Nanobody design against ClpS

The target was the bacterial ATP-dependent Clp protease adapter protein ClpS.

Target sequence: MKPIIQATNENDDSDEDGSQGGLGTITRDKQELKEPKMYKVLLLNDDYTTMDFVVAVLESIFQKSPSDATRIMLEVHQKGSGLCGVYPKEIAEAKVTAVEFRAQEEDFPLKCIMEEV

Starting nanobody, numbered sequentially along the chain like the target: QVQLVESGGGLVQAGDSLTLSCAASGRITSNYNIGWFRQHPGKEREFVASISLRYGATYYADSVKGRFTISRDDVKNMVYLQMNSLKPEDTAVYYCAAGRGFLRARPEELYKYWGQGTQVTVSS

Predicted starting complex, target first:
Amino acid sequence: MKPIIQATNENDDSDEDGSQGGLGTITRDKQELKEPKMYKVLLLNDDYTTMDFVVAVLESIFQKSPSDATRIMLEVHQKGSGLCGVYPKEIAEAKVTAVEFRAQEEDFPLKCIMEEV
Amino acid sequence: QVQLVESGGGLVQAGDSLTLSCAASGRITSNYNIGWFRQHPGKEREFVASISLRYGATYYADSVKGRFTISRDDVKNMVYLQMNSLKPEDTAVYYCAAGRGFLRARPEELYKYWGQGTQVTVSS
């Protein structure tokens, strides 16, 4: 069945002509232009926010599992800050705003910041 | 509604070890931190160590880190402070305290309930 593959190869040559570089070029250019800047979102340690509240924020706003939320909360406690996630700018801003709103509701001084990766 | 009783204080020599115990009774909930504070003569109380009852997280003052260990026994409802390599500077009244499980838990104003204290004296 070996020579039949060579006939398929002729079709591959013809198929290659059918695949205009315009679509491939457009896809390539759009992919390069569509790679958004990414931002780390961090919670910062303080004296008056409860551990339970930090866990609740990580679960509800950042969609962390209970075990991951606890691990990140302990990182905030032990290291001064904890990474909540990495997002495109607009999503990172929404996460920061949501944390600020939740903290204000409870009168906690919890700070949430974003940094470009 | 929360009662804390310290025990295990005494007179020891520099380099000795001592274990303090804190017996907690009443409505202790898992969202509490238990802390140890100490007060040197004529000075304000200072933070020594804390443990979160829910998360088991521990925190130590720099002056005791590596020498002191806080731990708990949930069955006996006890918190312990193991004090190793004691120095004369560790001489103080040691207090057990309980308060809400705050993220950092150093400031004494975060602790609502206090024991009466136990004296630790470390001689040269």

All structures and binding outcomes described here were computed by a predictive model, not measured.

Candidate 1. L103S edited a CDR3 leucine that lay against target N45, T49, M51, V54, M73, V76 and H77. The edit was predicted to be neutral, and the starting design remained the baseline. Serine gave up the hydrophobic packing, kept a backbone hydrogen bond with target T49, and hydrogen-bonded to target N45 and the D46 backbone. These polar contacts may have offset the loss.

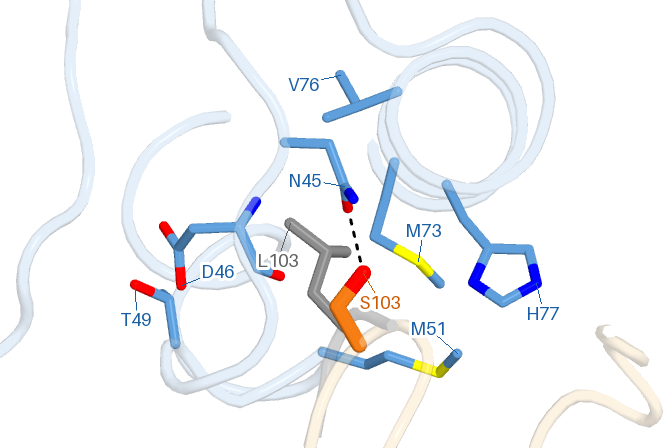
L103S among target N45, D46, T49, M51 and H77, with the old side chain gray, the new one orange and target residues blue. Here and below, any dashes link polar atoms that lie close in one sampled model; the discussion ignores those that don't recur across predictions.

Candidate 2. A105G removed the methyl group of a CDR3 alanine that had no consistent target contact. Predicted affinity was higher, and this became the baseline. G105 formed a backbone-to-backbone hydrogen bond with target D47, the backbone of binder R106 also bonded to D47, and binder L103 reached target D46. Glycine's conformational freedom probably let CDR3 settle against this acidic loop.

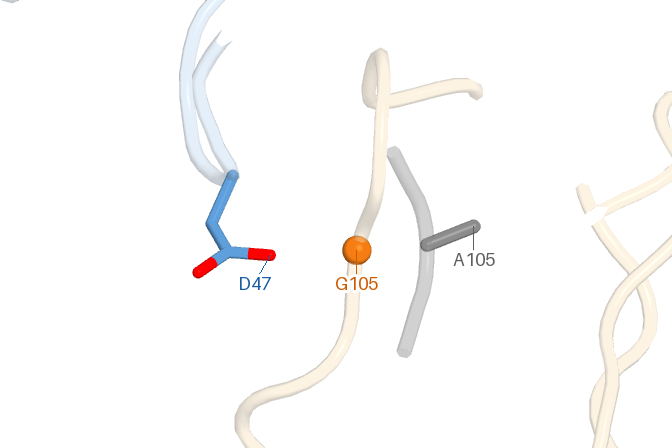
A105G beside target D47.

Candidate 3. S52D and R54S edited CDR2, where the serine touched target M51 and the arginine formed a salt bridge with target D52. The pair was predicted to be strongly deleterious. The new aspartate still touched M51, but S54 only grazed the target's D52. Losing the salt bridge while adding negative charge near an acidic residue was a likely cause, though neither edit was tested alone.

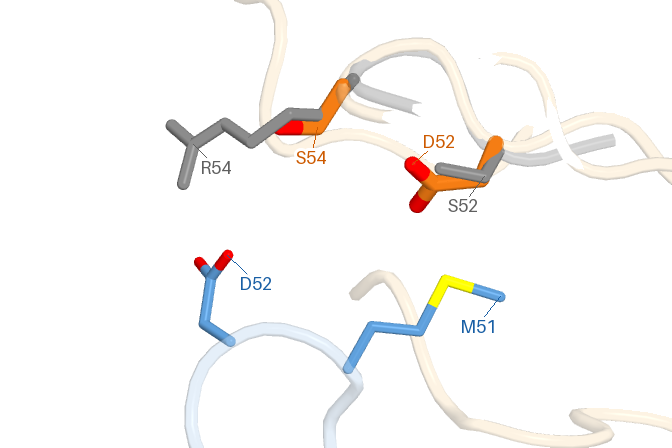
S52D and R54S with target M51 and D52.

Candidate 4. Y59R replaced a CDR2 tyrosine resting on target H77, and G105S replaced the glycine bonded to target D47. The candidate ranked far worse in the predictions. R59 still lay against H77 and hydrogen-bonded to its backbone, but S105 hardly reached D47, and binder R104 and R106 lost backbone bonds to target D46 and D47. A side chain at 105 may have undone the fit glycine allowed, although Y59R could also have contributed.

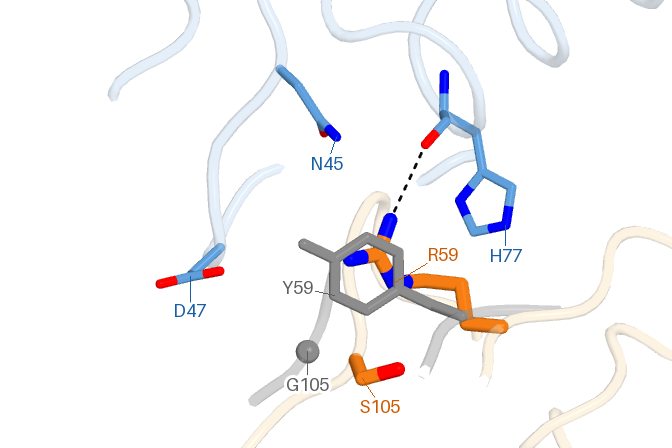
Y59R and G105S with target N45, D47 and H77.

Candidate 5. N31Y changed a CDR1 residue that only brushed target D52, and L103N changed the leucine that now touched target N45, D46, T49, V54, V76 and H77. The result was expected to be a weaker binder. Y31 remained peripheral. N103 hydrogen-bonded to N45 and the D46 backbone, as serine had, but lost both the packing and the backbone bond with T49, while binder R104 lost contacts with target D46 and D47. A poorer loop fit was plausible, but the effect of N31Y could not be separated.

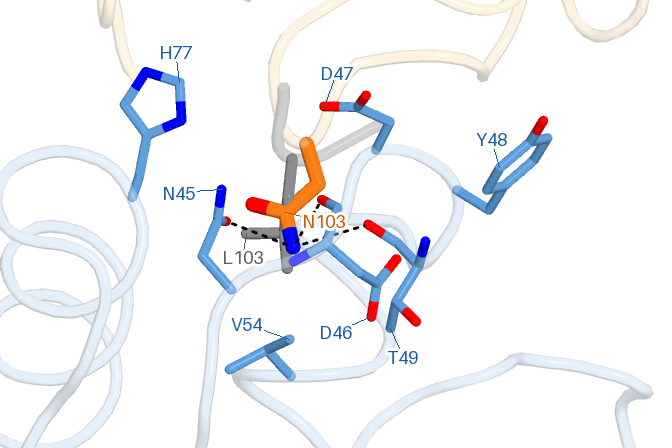
L103N with target N45, D46, T49, V54 and H77.

Candidate 6. Y55I replaced a CDR2 tyrosine that packed against target M51, V55, T70 and M73 and hydrogen-bonded to target D52. Predicted affinity was much lower. Isoleucine made none of those contacts and instead touched target L74 and H77. A short, branched side chain apparently could not stand in for a ring that covered the helical surface and carried a hydroxyl to the aspartate.

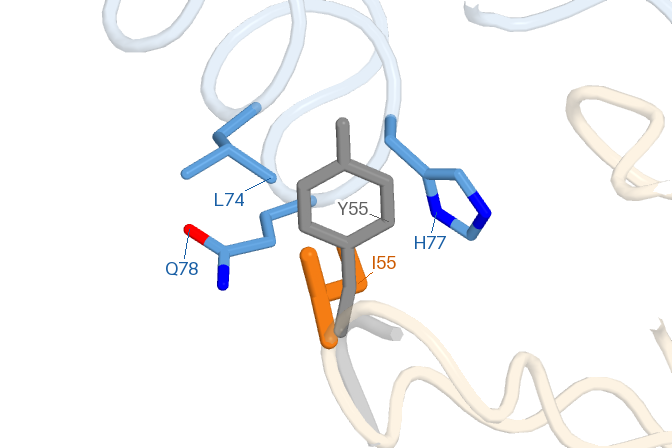
Y55I near target L74, H77 and Q78, with the old binder superimposed on the new pose.

Candidate 7. N31S edited the residue at the edge of target D52, and R104D edited a CDR3 arginine that lay along target N45, D46 and D47 and formed a salt bridge with D47. Together they were predicted to be severely damaging. The complex could not be modelled reliably. Charge repulsion from the target's aspartates was a reasonable suspect, though R104D was not isolated.

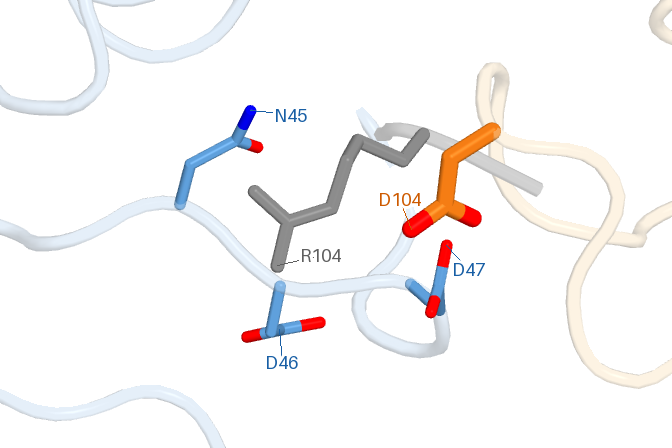
R104D with target N45, D46 and D47, the variant overlaid on the earlier design's pose.

Candidate 8. Y55E and R104Y replaced the tyrosine bonded to target D52 and the arginine paired with target D47. This was expected to be a far weaker binder, and no dependable binding mode emerged. Glutamate would bring like charge toward D52, and tyrosine could not form the salt bridge, so either edit might have been responsible.

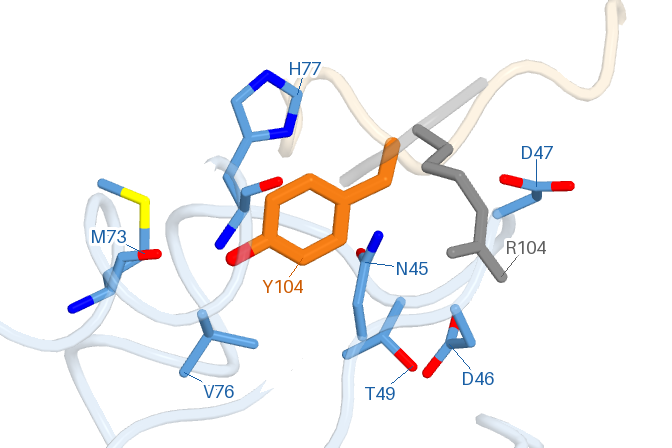
R104Y with target N45, D46, D47 and H77.

Candidate 9. A57P changed a CDR2 alanine touching target H77, and R106F changed a CDR3 arginine that held target D47 through a salt bridge and a backbone hydrogen bond. The predicted ranking was much worse. P57 touched target L74 and H77, but binder T58 and Y59 lost their contacts with H77, and F106 merely rested against D47. Binder N31 gained a hydrogen bond to target D52. The lost charge pair, a proline-induced shift in CDR2, or both could explain the drop.

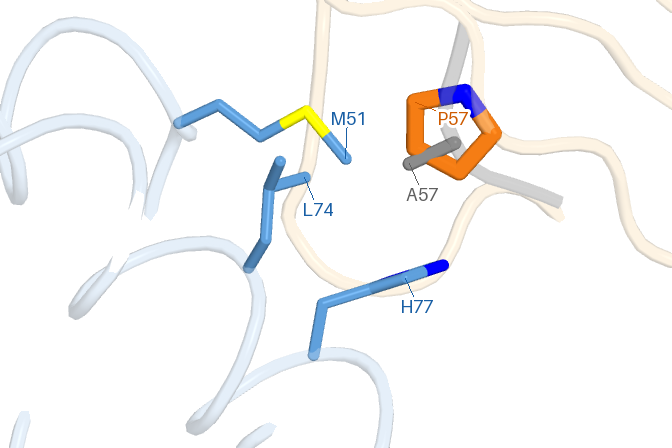
A57P with target M51, L74 and H77.

Candidate 10. F102Y and P107I edited CDR3, where the phenylalanine lay on target Y48 and T50 and the proline on target D47 and Y48. The combination was predicted to be beneficial and became the baseline, retaining A105G. Y102 also touched target T49, while I107 kept the proline's partners. Binder A57 gained contact with target M51 and binder R100 with T50, although some contacts with target D46 and D47 were lost. Closer packing around T49 to M51 may have helped, but neither edit could be credited alone.

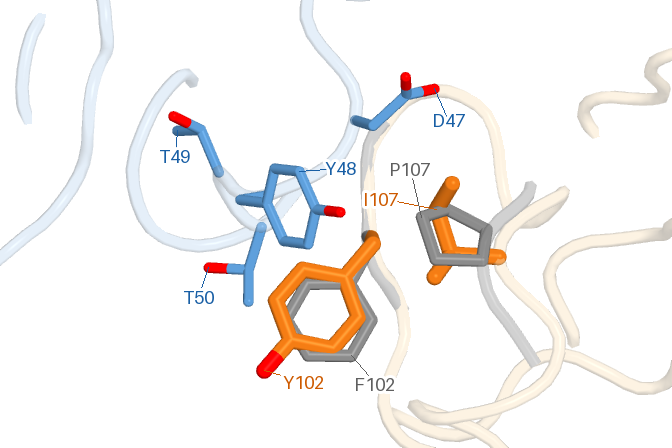
F102Y and P107I with target D47, Y48, T49 and T50.

Candidate 11. Y32F changed a CDR1 tyrosine with no stable target contact, and L103F changed the leucine sitting among target N45, T49, M51, V54, M73 and V76. Predicted affinity rose, and both edits joined the baseline. F32 still had no steady partner. F103 kept the leucine's packing and its backbone bond with T49, and traded a backbone bond to target H77 for packing against that residue. The larger ring probably filled this mostly hydrophobic pocket better, though an indirect contribution from Y32F remained possible.

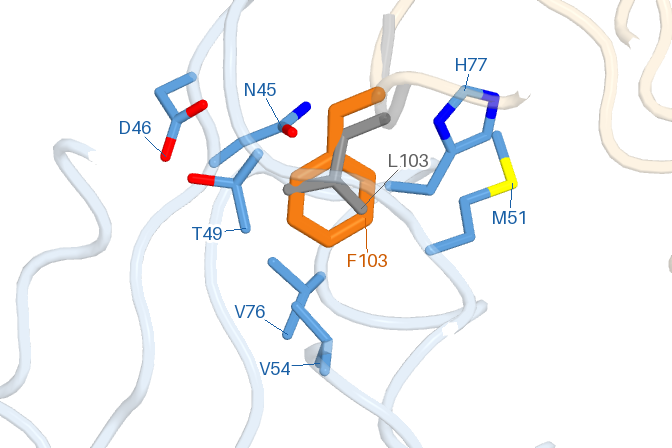
L103F among target N45, T49, M51, V54, V76 and H77.

Candidate 12. Y55Q put an amide in place of the ring that spanned target M51, V55, T70 and M73 and bonded to target D52. It was predicted to be highly deleterious, and the binder's placement became uncertain. Glutamine can donate a hydrogen bond, but presumably could not replace the broad aromatic surface.

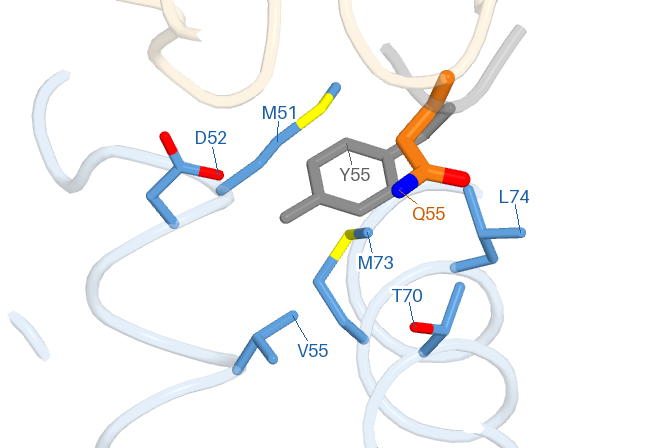
Y55Q with target M51, D52, V55, T70 and M73.

Candidate 13. Y55R edited the same tyrosine, and G101D edited a CDR3 glycine whose backbone hydrogen-bonded to that of target M51. The predictions ranked this far below the baseline and gave no trustworthy complex. Beyond the loss of the ring, an aspartate at 101 might have crowded the close backbone pairing, but its own effect was unknown.

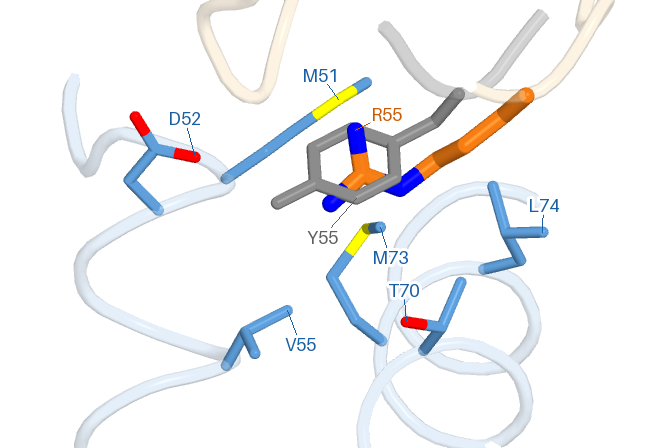
Y55R with target M51, D52, V55, T70 and M73.

Candidate 14. F103R replaced the phenylalanine in the pocket lined by target M51, V54, M73 and V76. Predicted affinity fell steeply, with no well-defined pose. The site had accepted a small, neutral serine in an earlier background, so the likely problem was burying a long, charged side chain among nonpolar residues.

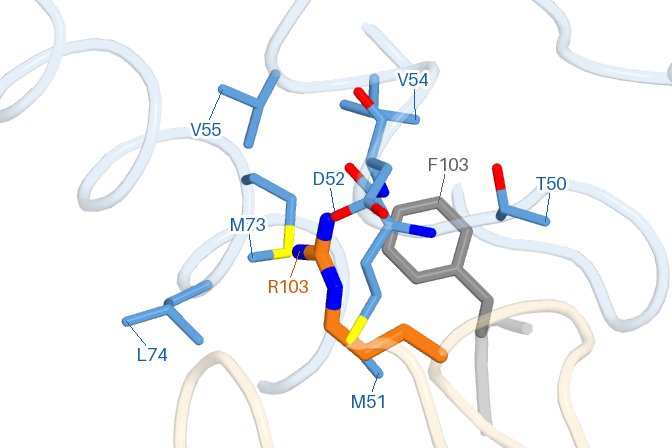
F103R near target M51, V54 and M73, the variant overlaid on the earlier design's pose.

Candidate 15. Y55R, this time alone, replaced the tyrosine that covered target M51 and M73 and bonded to target D52. It was predicted to be very damaging, and the binding mode was again unresolved. Possible charge pairing with D52 apparently did not compensate for the ring. This edit by itself could therefore account for candidate 13.

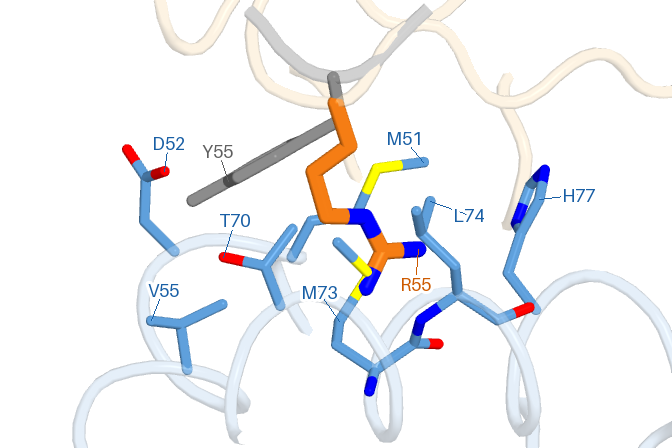
Y55R near target M51, D52, V55 and M73, the variant overlaid on the earlier design's pose.

Candidate 16. Y55M edited the tyrosine on the target's helices, and Y102F restored the original residue where tyrosine lay on target Y48, T49 and T50. A much weaker binder was expected, and the model could not place it with confidence. Because earlier baselines had carried F102, the likelier cause was Y55M, which offered hydrophobicity without a ring or hydroxyl.

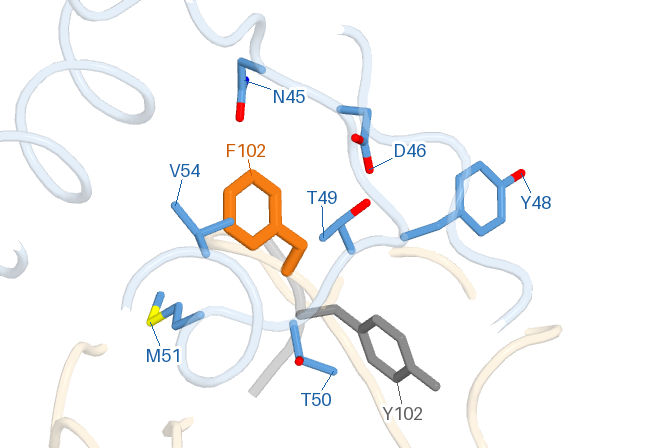
Y102F with target Y48, T49, T50 and M51.

Candidate 17. R100K changed a CDR3 arginine touching target T50, and Y102M changed the tyrosine on target Y48, T49 and T50. The pair was predicted to be markedly deleterious. K100 made no lasting contact and M102 touched only Y48, although the backbone of binder F103 gained a bond to target H77. Reduced coverage of T49 and T50 probably mattered, with each edit's share unresolved.

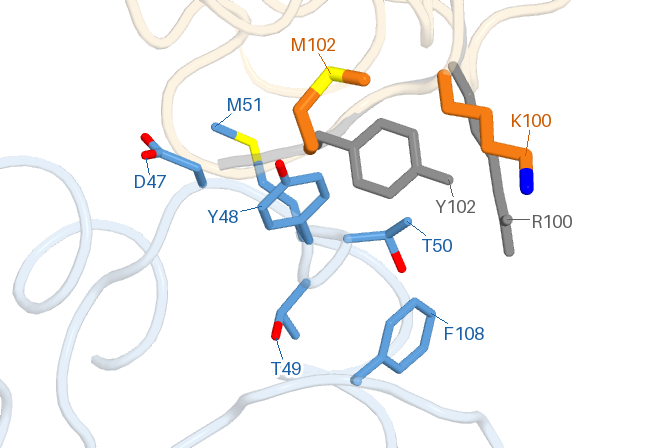
R100K and Y102M with target Y48, T49 and T50.

Candidate 18. Y55Q replaced the tyrosine bonded to target D52, and L110I replaced a CDR3 leucine resting on target Y48. Predicted affinity was far lower, and no reliable complex was obtained. Y55Q had done the same alone, so little could be learned about L110I.

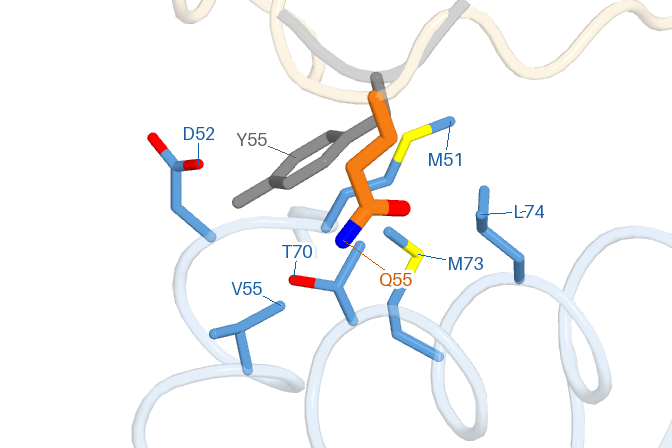
Y55Q near target M51, D52, V55 and M73, the variant overlaid on the earlier design's pose.

The best design overall was candidate 11, carrying Y32F, F102Y, L103F, A105G and P107I. It ranked far better than the start in the predictions, and its interface was modelled with confidence.

Final sequence: QVQLVESGGGLVQAGDSLTLSCAASGRITSNFNIGWFRQHPGKEREFVASISLRYGATYYADSVKGRFTISRDDVKNMVYLQMNSLKPEDTAVYYCAAGRGYFRGRIEELYKYWGQGTQVTVSS

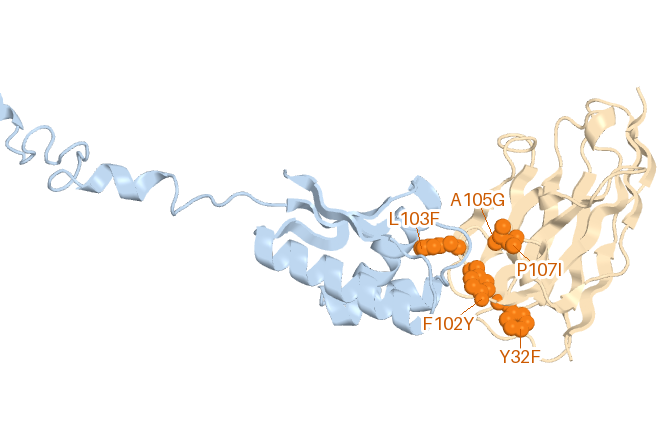
The final complex, with the target pale blue, the binder pale orange and side chains that differ from the start as orange spheres.

The predictions favored two aromatic anchors on the binder. Y55 covered target M51, V55, T70 and M73 while hydrogen-bonding to target D52, and every candidate that replaced it ranked far worse. F103, introduced with Y32F, filled the pocket formed by target M51, V54, M73 and V76, where serine had matched leucine but arginine was strongly disfavored.

Along the target's D46 to T50 loop, the favored binder had glycine at 105, arginines at 104 and 106 paired with D47, and Y102, I107 and L110 against Y48. Binder R100 touched target T50, and the backbones of binder G101 and F103 paired with target M51 and T49. In CDR2, R54 bridged to target D52, while A57, T58 and Y59 met target H77. Much of the support for these positions came from paired edits or contacts alone and was therefore less certain. The predictions argued against losing the tyrosine at 55, putting arginine in the pocket, removing the arginines that faced target D47 and D52, or adding acidic side chains near those aspartates.